The target here is a DUF971 domain-containing protein from Hyphomicrobiales, and the binder is a 71-residue minibinder that is changed by a few residues at a time.

Target sequence: MTPLQLTLKPERRTLAITWDGGDISLIPASVLRRRSRDAEVLRASLDGRDENFDNVQVADIEPIGSYGIRLVFSDGHDRGIYPWQYLREIADSLA

Starting design: QPLSALLFKENGELIVRAVPVDKPLPLPAEVIERGKSKDPDNYGARLAYRMKKEGKPPEPQRMVKEIRKVN

Predicted structure:
Amino acid sequence: MTPLQLTLKPERRTLAITWDGGDISLIPASVLRRRSRDAEVLRASLDGRDENFDNVQVADIEPIGSYGIRLVFSDGHDRGIYPWQYLREIADSLA
Amino acid sequence: QPLSALLFKENGELIVRAVPVDKPLPLPAEVIERGKSKDPDNYGARLAYRMKKEGKPPEPQRMVKEIRKVN
């Protein structure tokens, strides 16, 4: 599944995705930052220090070939790769 | 025809649109290397690497057609 367009709002806190068929998903930057890692690692982070990503912004977007995007976040994290199918999974998890 | 994401700036927004290309654009070499790693930070790279190994590029022709219909 491939999106038609991704838009990063000017405040850099929401990624808007227009999918084929016209559906629109709004994914907060905090959710993207939290989901930049393996789901098992997220689950295993039960040390009571849930990292607070509420104020994180997306500083940059880089296309990754024909497969997805890389996001750079305001906290310096730049390793998040989001293939199109993963973006769809994240969007669906918010509905 | 494969699609690639291109970055544009409009009115303070960053926009990535799917556009047709002659051939699928490759994964960058660092993404391929990260895709072979079990490092938790490389989860997205592993998914991208799997897509490359399966030889399944995005569906560029359908995506282009749907853009025209939505507009």
């Amino acid at each position: 599944m491939t999106p038609l367009q991704l838009t990063l709002k000017p405040e850099r806190r929401t990624l808007a995705i227009t999918w084929d068929g016209g559906d629109i998903s709004l994914i907060p930057a905090s959710v993207l930052r939290r989901r930049s890692r393996d789901a098992e690692v997220l689950r295993a982070s039960l040390d009571g220090r849930d990292e607070n990503f509420d104020n994180v912004q997306v500083a940059d977007i880089e296309p990754i070939g024909s497969y997805g995007i890389r996001l750079v976040f305001s906290d310096g994290h730049d390793r998040g790769i989001y293939p199109w199918q993963y973006l769809r999974e994240i969007a669906d998890s918010l509905a | 025809q494969p699609l690639s994401a291109l970055l544009f700036k409009e009115n303070g927004e960053l926009i990535v649109r799917a556009v047709p290309v002659d051939k699928p654009l490759p994964l960058p070499a660092e993404v391929i290397e990260r895709g072979k790693s079990k490092d938790p930070d490389n989860y997205g790279a592993r998914l991208a690497y799997r897509m490359k190994k399966e030889g399944k590029p995005p569906e560029p022709q359908r995506m282009v057609k749907e853009i025209r219909k939505v507009n």

The starting design lays its first strand along the target's L4–L8 strand. Binder residues L14, V16 and A18 pair backbone to backbone with the target's L8, L6 and L4, while E13 lies against the target's T7, K9 and P10. The loop after that strand reaches the target's G65, S66 and Y67 through L25 and L27. Helix 2 adds V31 against the target's I64 and R34 beside its R79. Helix 3 places Y43 and L47 on the target's Y86, M51 and K52 on its Y67, and R46 opposite its D38. Everything here, interfaces and shifts in binding alike, is computed by a model and not measured.

Trial 1 makes two swaps, Y43Q on helix 3 and P58N in the loop before strand 2, and the modelled interaction gets much weaker. The current lead stays as it is. In it, Y43 rests on the target's R37, D38 and Y86, and P58 lies on the target's S66. The model no longer places the variant reliably, so its new contacts can't be read. Glutamine has no aromatic ring to set against Y86, which may be part of the cost, though P58N could share the blame.

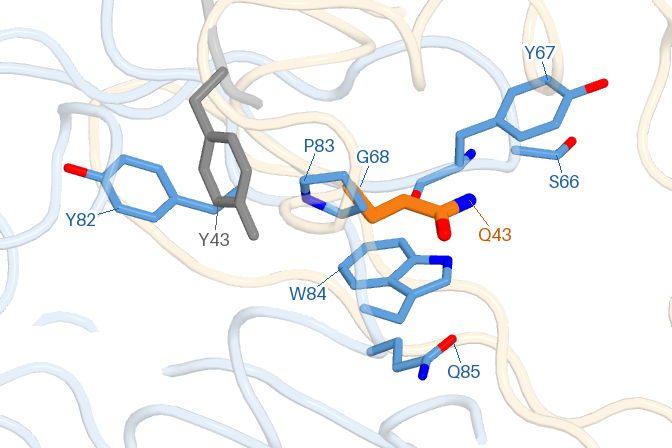
Close-up of Y43Q in orange over the old side chain in gray, laid onto the earlier design's pose, with target residues including Y67, P83 and W84 in blue. Dashes in these pictures mark polar contacts in a single prediction; some don't hold up in repeat predictions, and the text doesn't count them.

Trial 2 pairs S4Q on helix 1 with D41Y in the loop before helix 3, and the result is predicted to bind far worse, so neither swap is kept. S4 has no lasting contact with the target. D41 has much more to lose: it forms salt bridges with the target's R37 and R79. Tyrosine carries no negative charge to answer those two arginines, a likely reason for the drop, although the variant's own pose is too uncertain to show what replaces them.

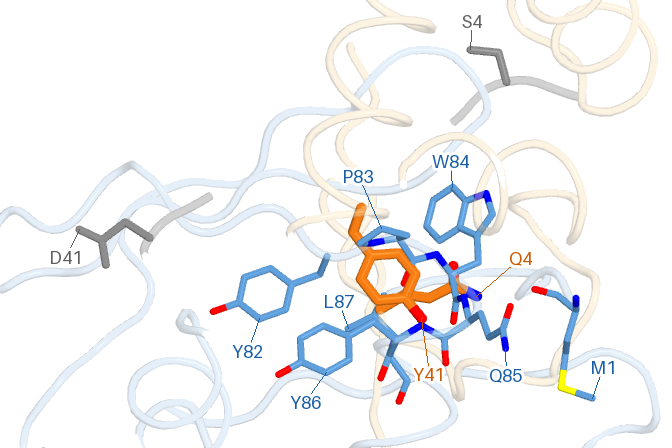
Close-up of D41Y and S4Q laid onto the earlier design's pose, with target residues including W84, Y86 and L87.

Trial 3 swaps R34E on helix 2 and A45V on helix 3. The modelled interaction again gets much weaker, and the current lead is unchanged. R34's side chain hydrogen-bonds to the backbone of the target's R79 despite the like charges sitting close together; A45 only grazes the target's I81. On charge alone, glutamate might look welcome beside R79, yet the prediction goes the other way. Its shorter side chain perhaps can't keep the old hydrogen bond, but without a dependable pose that stays a guess.

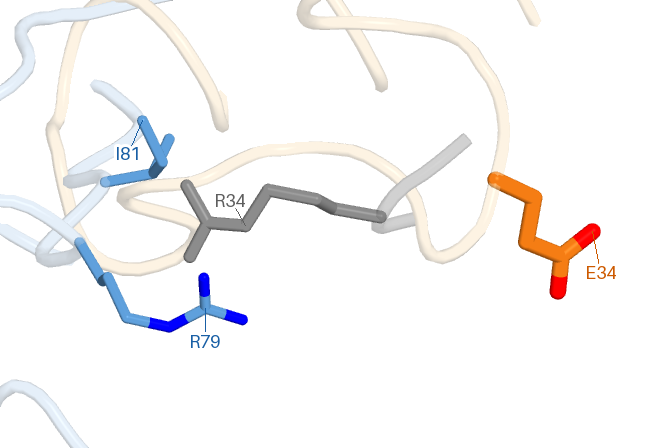
Close-up of R34E laid onto the earlier design's pose, with the target's R79 and I81.

Trial 4 brings V31F on helix 2 together with E59R in the loop before strand 2, and it is predicted to bind far worse. The lead carries on without them. V31 sits against the target's I64, and E59 makes only slight contact with the target's T2. Phenylalanine is much bulkier than valine and may not fit the space beside I64. The model settles on no clear arrangement for the pair, so the two swaps can't be told apart.

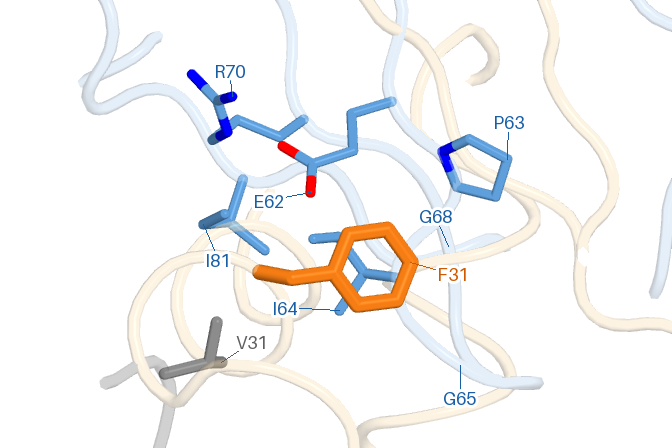
Close-up of V31F laid onto the earlier design's pose, with target residues including P63, I64 and I81.

Trial 5 combines L14I on strand 1, Y43H on helix 3, P58L in the loop and R62E on strand 2. Predicted binding falls a long way, and none of the four is carried forward. In the lead, L14 pairs with the target's L8 through the backbone and covers L8 and R12 with its side chain. Y43 and P58 hold the contacts described in trial 1, while R62 has no steady partner. Histidine is smaller than tyrosine and may cover less of the target's Y86, but with four changes and no trustworthy pose, the loss can't be assigned.

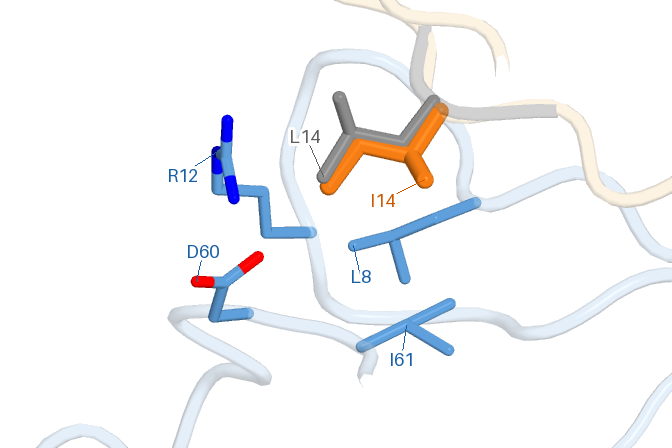
Close-up of L14I, with the target's L8, R12, D60 and I61.

Trial 6 makes four swaps: L14R on strand 1, R46L and A48L on helix 3, and E59Q in the loop. The variant is modelled as a much weaker binder, and the lead stands. L14 covers the target's L8 and R12, R46 forms a salt bridge with the target's D38, A48 lightly touches Y67 and P83, and E59 lightly touches T2. An arginine at 14 would put positive charge near the target's own R12, a plausible penalty. R46L also removes a charge partner for D38, and the uncertain pose doesn't separate the two effects.

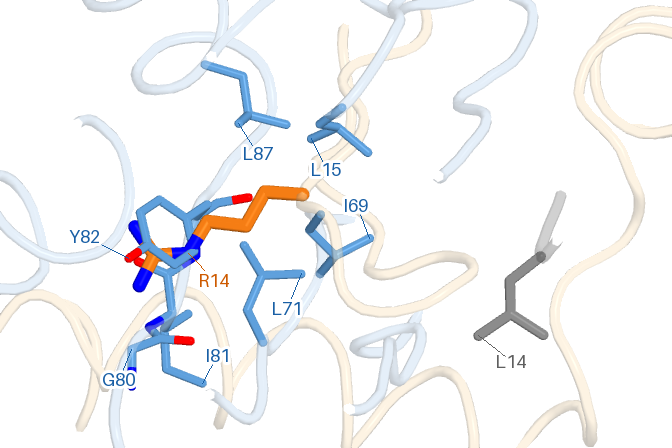
Close-up of L14R laid onto the earlier design's pose, with target residues including L15, I69 and I81.

Trial 7 swaps L6G on helix 1, E13R and I15V on strand 1, and D39E in the loop before helix 3. The modelled interaction gets far weaker, so the lead keeps its original residues. E13 lies on the target's T7, K9 and P10, I15 rests on Q5, D39 grazes R79, and L6 has no steady target contact. E13R sets a positive side chain near the positive K9, which probably repels. The other three changes remain possible contributors, as the predicted placement is not firm.

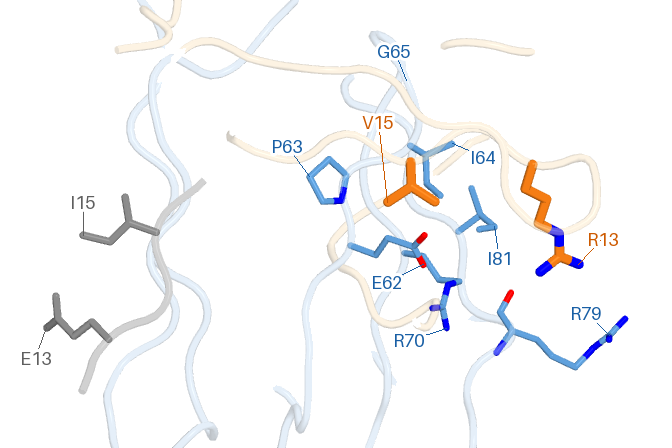
Close-up of E13R and I15V laid onto the earlier design's pose, with target residues including P63, R79 and I81.

Trial 8 joins S4T on helix 1, P26Q and P40K in two loops, and E66L on strand 2. It is predicted to bind far worse, and the lead does not change. P40 pairs through its backbone with the target's D38 and lies on V41; P26 brushes G65; S4 and E66 hold nothing steady on the target. Lysine's charge may suit the nonpolar V41 poorly, but the lack of a believable pose leaves that untested.

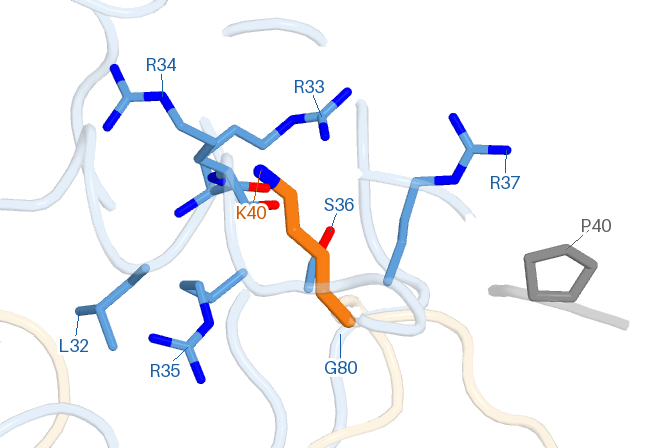
Close-up of P40K laid onto the earlier design's pose, with target residues including R35, S36 and R37.

Trial 9 returns to the same loop with P40L and adds M51F on helix 3. The prediction is again a large loss, and both residues go back to what they were. P40 has the D38 and V41 contacts just described, and M51 covers the target's Y67. Leucine is as nonpolar as proline and phenylalanine as nonpolar as methionine, so polarity does not account for this result. The contacts in the lead don't explain it either, and the variant's pose is too doubtful to help.

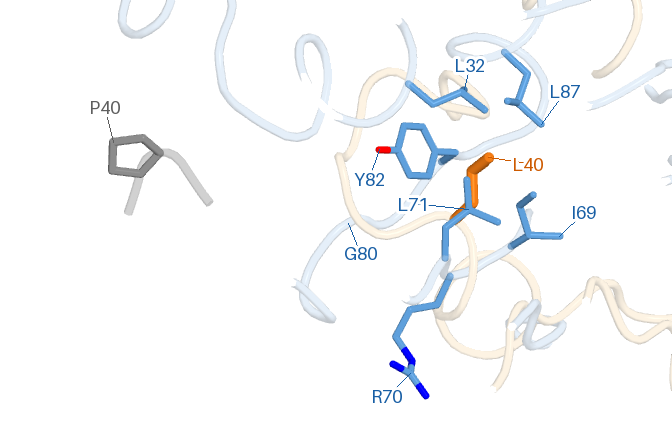
Close-up of P40L laid onto the earlier design's pose, with target residues including I69, L71 and Y82.

Trial 10 makes the swaps R34N on helix 2 and Y43R on helix 3, and the modelled interaction gets much weaker. The current lead still holds. R34 loses the long side chain that bonds to R79's backbone, and Y43 is the residue resting on the target's R37, D38 and Y86. An arginine at 43 would bring positive charge close to the target's R37, which may count against it. How the two losses divide is unknown, since the model offers no secure placement.

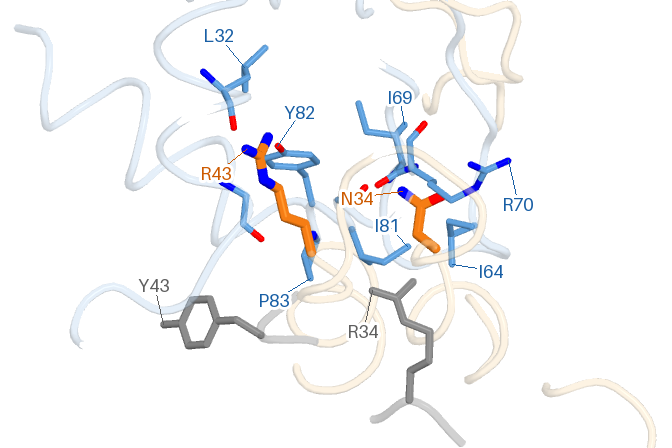
Close-up of Y43R and R34N laid onto the earlier design's pose, with target residues including S36, I81 and P83.

Trial 11 tries S4H on helix 1, I15L on strand 1, G44M on helix 3 and P58S in the loop. Predicted binding is far worse, and the lead remains in place. I15 lies on the target's Q5 and P58 on its S66, G44 barely meets I81 and P83, and S4 has no steady contact. Methionine is far larger than glycine, so G44M may crowd the helix against the target. That is only one candidate among four, and no clear pose decides between them.

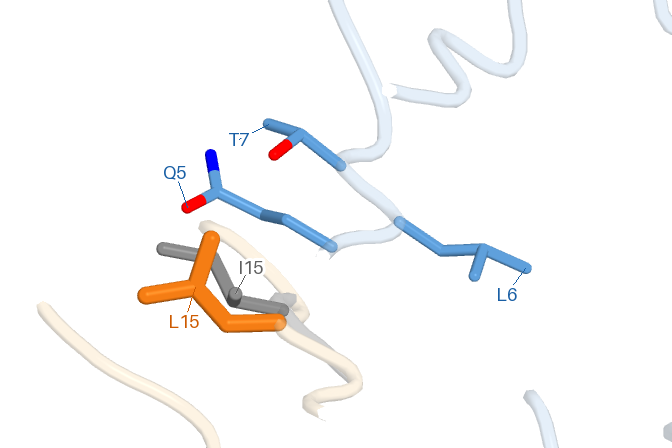
Close-up of I15L, with the target's Q5, L6 and T7.

Trial 12 combines R34N on helix 2, A48V on helix 3, and R62E and I67W on strand 2. It too is predicted to bind far worse, and nothing is carried forward. R34 is the main contact at stake, through its hydrogen bond to the backbone of the target's R79; A48 touches Y67 and P83 only lightly, and R62 and I67 have no steady target partner. Asparagine is shorter than arginine and may fall short of R79. The variant's placement is again unreliable.

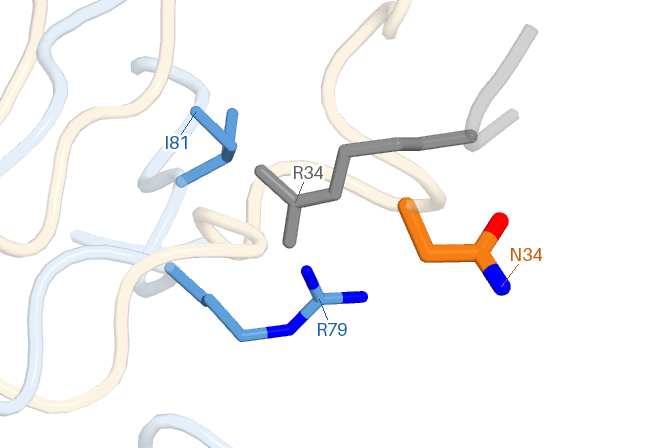
Close-up of R34N laid onto the earlier design's pose, with the target's R79 and I81.

Trial 13 swaps E13Q and R17H on strand 1, L47T on helix 3 and E59D in the loop. The modelled interaction gets much weaker, and the lead is kept. E13 lies beside the target's K9, R17 hydrogen-bonds to Q5, L47 covers Y86, and E59 just reaches T2. Threonine is smaller and more polar than leucine, so L47T probably gives Y86 poorer cover. Yet three other swaps came with it, and the predicted arrangement is too loose to apportion the loss.

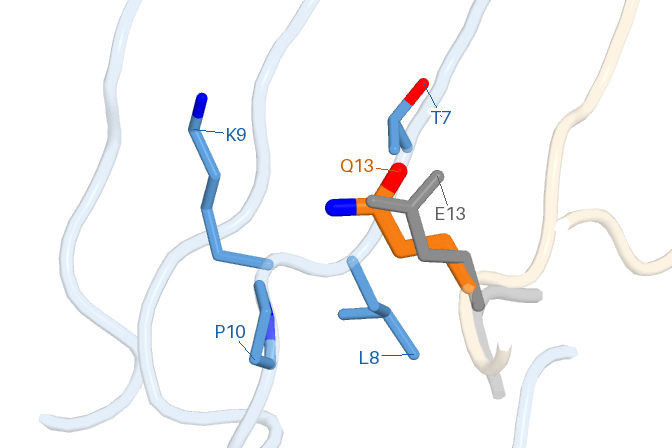
Close-up of E13Q, with the target's T7, L8, K9 and P10.

Trial 14 pairs D41I in the loop before helix 3 with K52L on the helix, and it is predicted to bind far worse. The lead keeps D41, with its salt bridges to the target's R37 and R79, and K52, which lies along Y67. Isoleucine, like the tyrosine of trial 2, has no charge to offer the two arginines, and that fits the drop. K52L may add to it, and the model gives no dependable view of the new contacts.

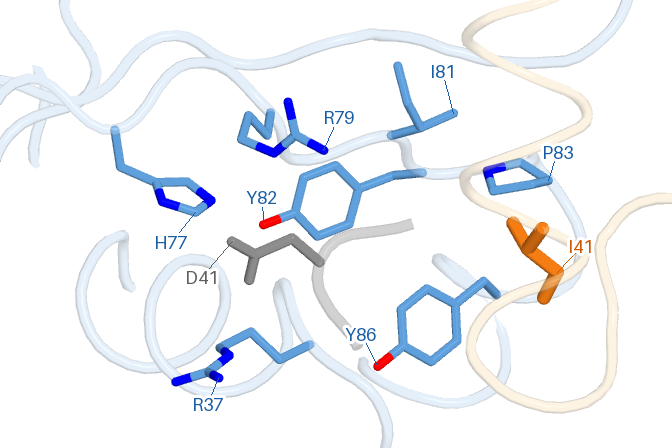
Close-up of D41I laid onto the earlier design's pose, with target residues including R37, R79 and Y86.

Trial 15 swaps L25E in the loop after strand 1 and Q61V on strand 2, and the variant is predicted to bind far better. It becomes the current lead, and both swaps are carried forward. E25 keeps every contact L25 had, on the target's G65 and S66. Q61 had no steady partner, whereas V61 makes a backbone hydrogen bond to S66. Nearby, K65 now forms a salt bridge with the target's D60 and a hydrogen bond to the backbone of I61, and L14 also reaches D60. A5 loses P63 and E13 loses P10. The new pairing of opposite charges at K65 may help most, but the two swaps are not separated.

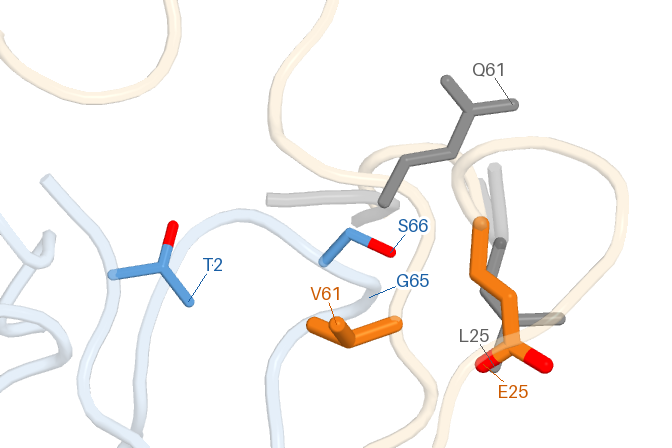
Close-up of L25E and Q61V, with the target's T2, G65 and S66.

Trial 16 makes four swaps on the new lead: A5P on helix 1, G12T and V16I on strand 1, and K52R on helix 3. Predicted binding stays about level, so the lead is unchanged. T12 keeps G12's backbone hydrogen bond to the target's R12 and adds one from its side chain. I16 holds the same L6 and I61 contacts as V16, R52 still lies on Y67, and P5 gives up only a faint touch on A59. Y43 also regains R37. K52R preserves the positive charge and V16I stays nonpolar, which may be why so little moves.

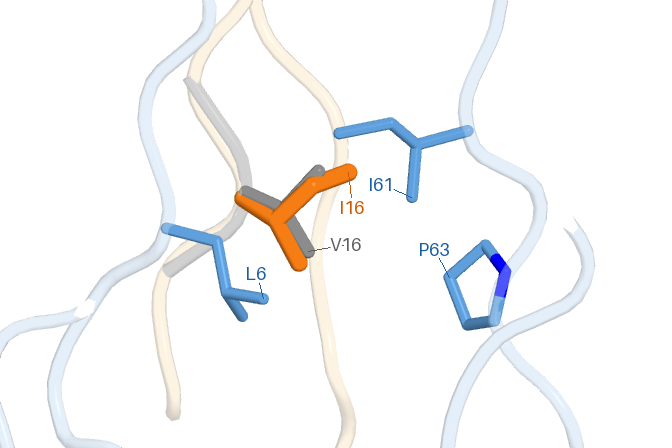
Close-up of V16I, with the target's L6, I61 and P63.

Trial 17 swaps G12T and V16L on strand 1, E25L in the loop after it, and E59P in the loop before strand 2. The modelled interaction gets stronger, and all four swaps join the lead. L16 keeps its backbone pairing with the target's L6 and its hold on L6 and I61, and now covers P63 too. P59 lies on W84 as well as T2. T12 adds the same side-chain bond to R12 as in trial 16, and L25 has the same contacts as E25. The salt bridge between R46 and D38 disappears. The extra nonpolar cover at 16 and 59 probably outweighs that loss, though no variant isolates either swap.

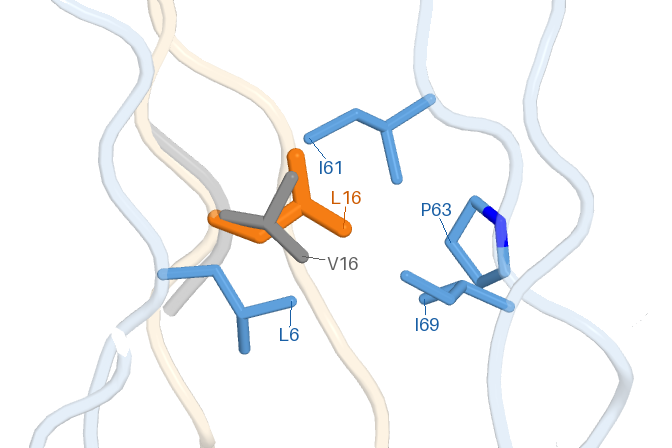
Close-up of V16L, with the target's L6, I61, P63 and I69.

Trial 18 tries N11L in the loop before strand 1 and D41N in the loop before helix 3, and the variant is predicted to bind far worse. The lead stays put. The binder shifts on the target: N11 gives up its light touch on P10, and D41 its light touches on S36, R37, H77 and R79. V31 also loses I81, Y43 loses D38 and L47 loses Y86. Asparagine nearly matches aspartate in size but lacks its charge, which may matter beside R37 and R79. N11L could also contribute.

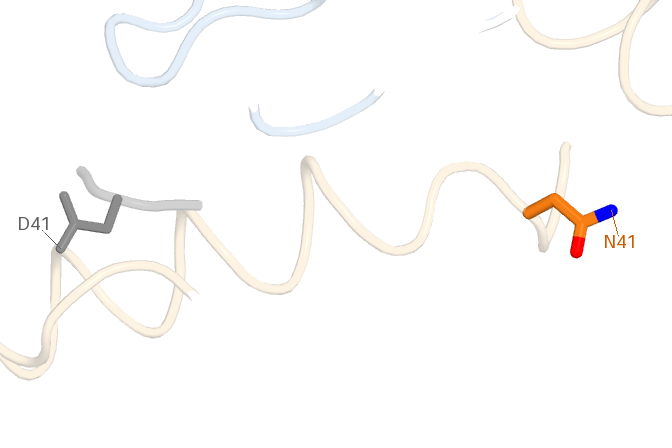
Close-up of D41N with the old binder laid onto the new pose; no target residue is close enough to be drawn.

The best design overall is therefore the one from trial 17, predicted to bind far better than the start. It differs from the start by G12T, V16L, E59P and Q61V, since position 25 is back to leucine.

Final design: QPLSALLFKENTELILRAVPVDKPLPLPAEVIERGKSKDPDNYGARLAYRMKKEGKPPPPVRMVKEIRKVN

In its confidently modelled interface, strand 1 still pairs with the target's L4, L6 and L8, and E13 now forms a salt bridge with K9. On strand 2, K65 pairs with both D60 and E62, while M63 rests on P63 and W84.

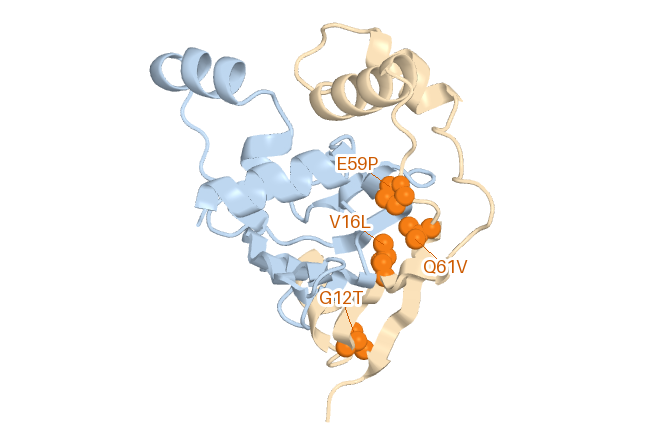
The whole final complex, target in pale blue and binder in pale orange, with the side chains that differ from the start as orange spheres.

The predictions favor a binder that runs a strand along the target's L4–L8 and fills the surface beside it with nonpolar side chains. Leucine suits position 14, where isoleucine and arginine both appear in much weaker variants. Position 16 accepts valine or isoleucine, and leucine there reaches P63 as well. Valine at 61 and proline at 59 belong to the best design, while arginine, glutamine and aspartate at 59 all appear in variants predicted to be far worse.

Charge should answer charge: an acid at 13 near K9, an acid at 41 near R37 and R79, and a lysine at 65 facing D60 and E62. Arginine at 34 is worth keeping for its bond to R79's backbone, and a positive residue at 52 looks safer than leucine. On helix 3, Y43 and L47 cover Y86, and M51 covers Y67. What to avoid is a small or polar replacement at 43 or 47, loss of the negative charge at 41, and added bulk at 31 or 44. Position 25 matters less for its side chain, since leucine and glutamate make the same contacts. All of these swaps were tried in combination, so each lesson is a lean and not a proof, and whether any of these designs really binds is unknown.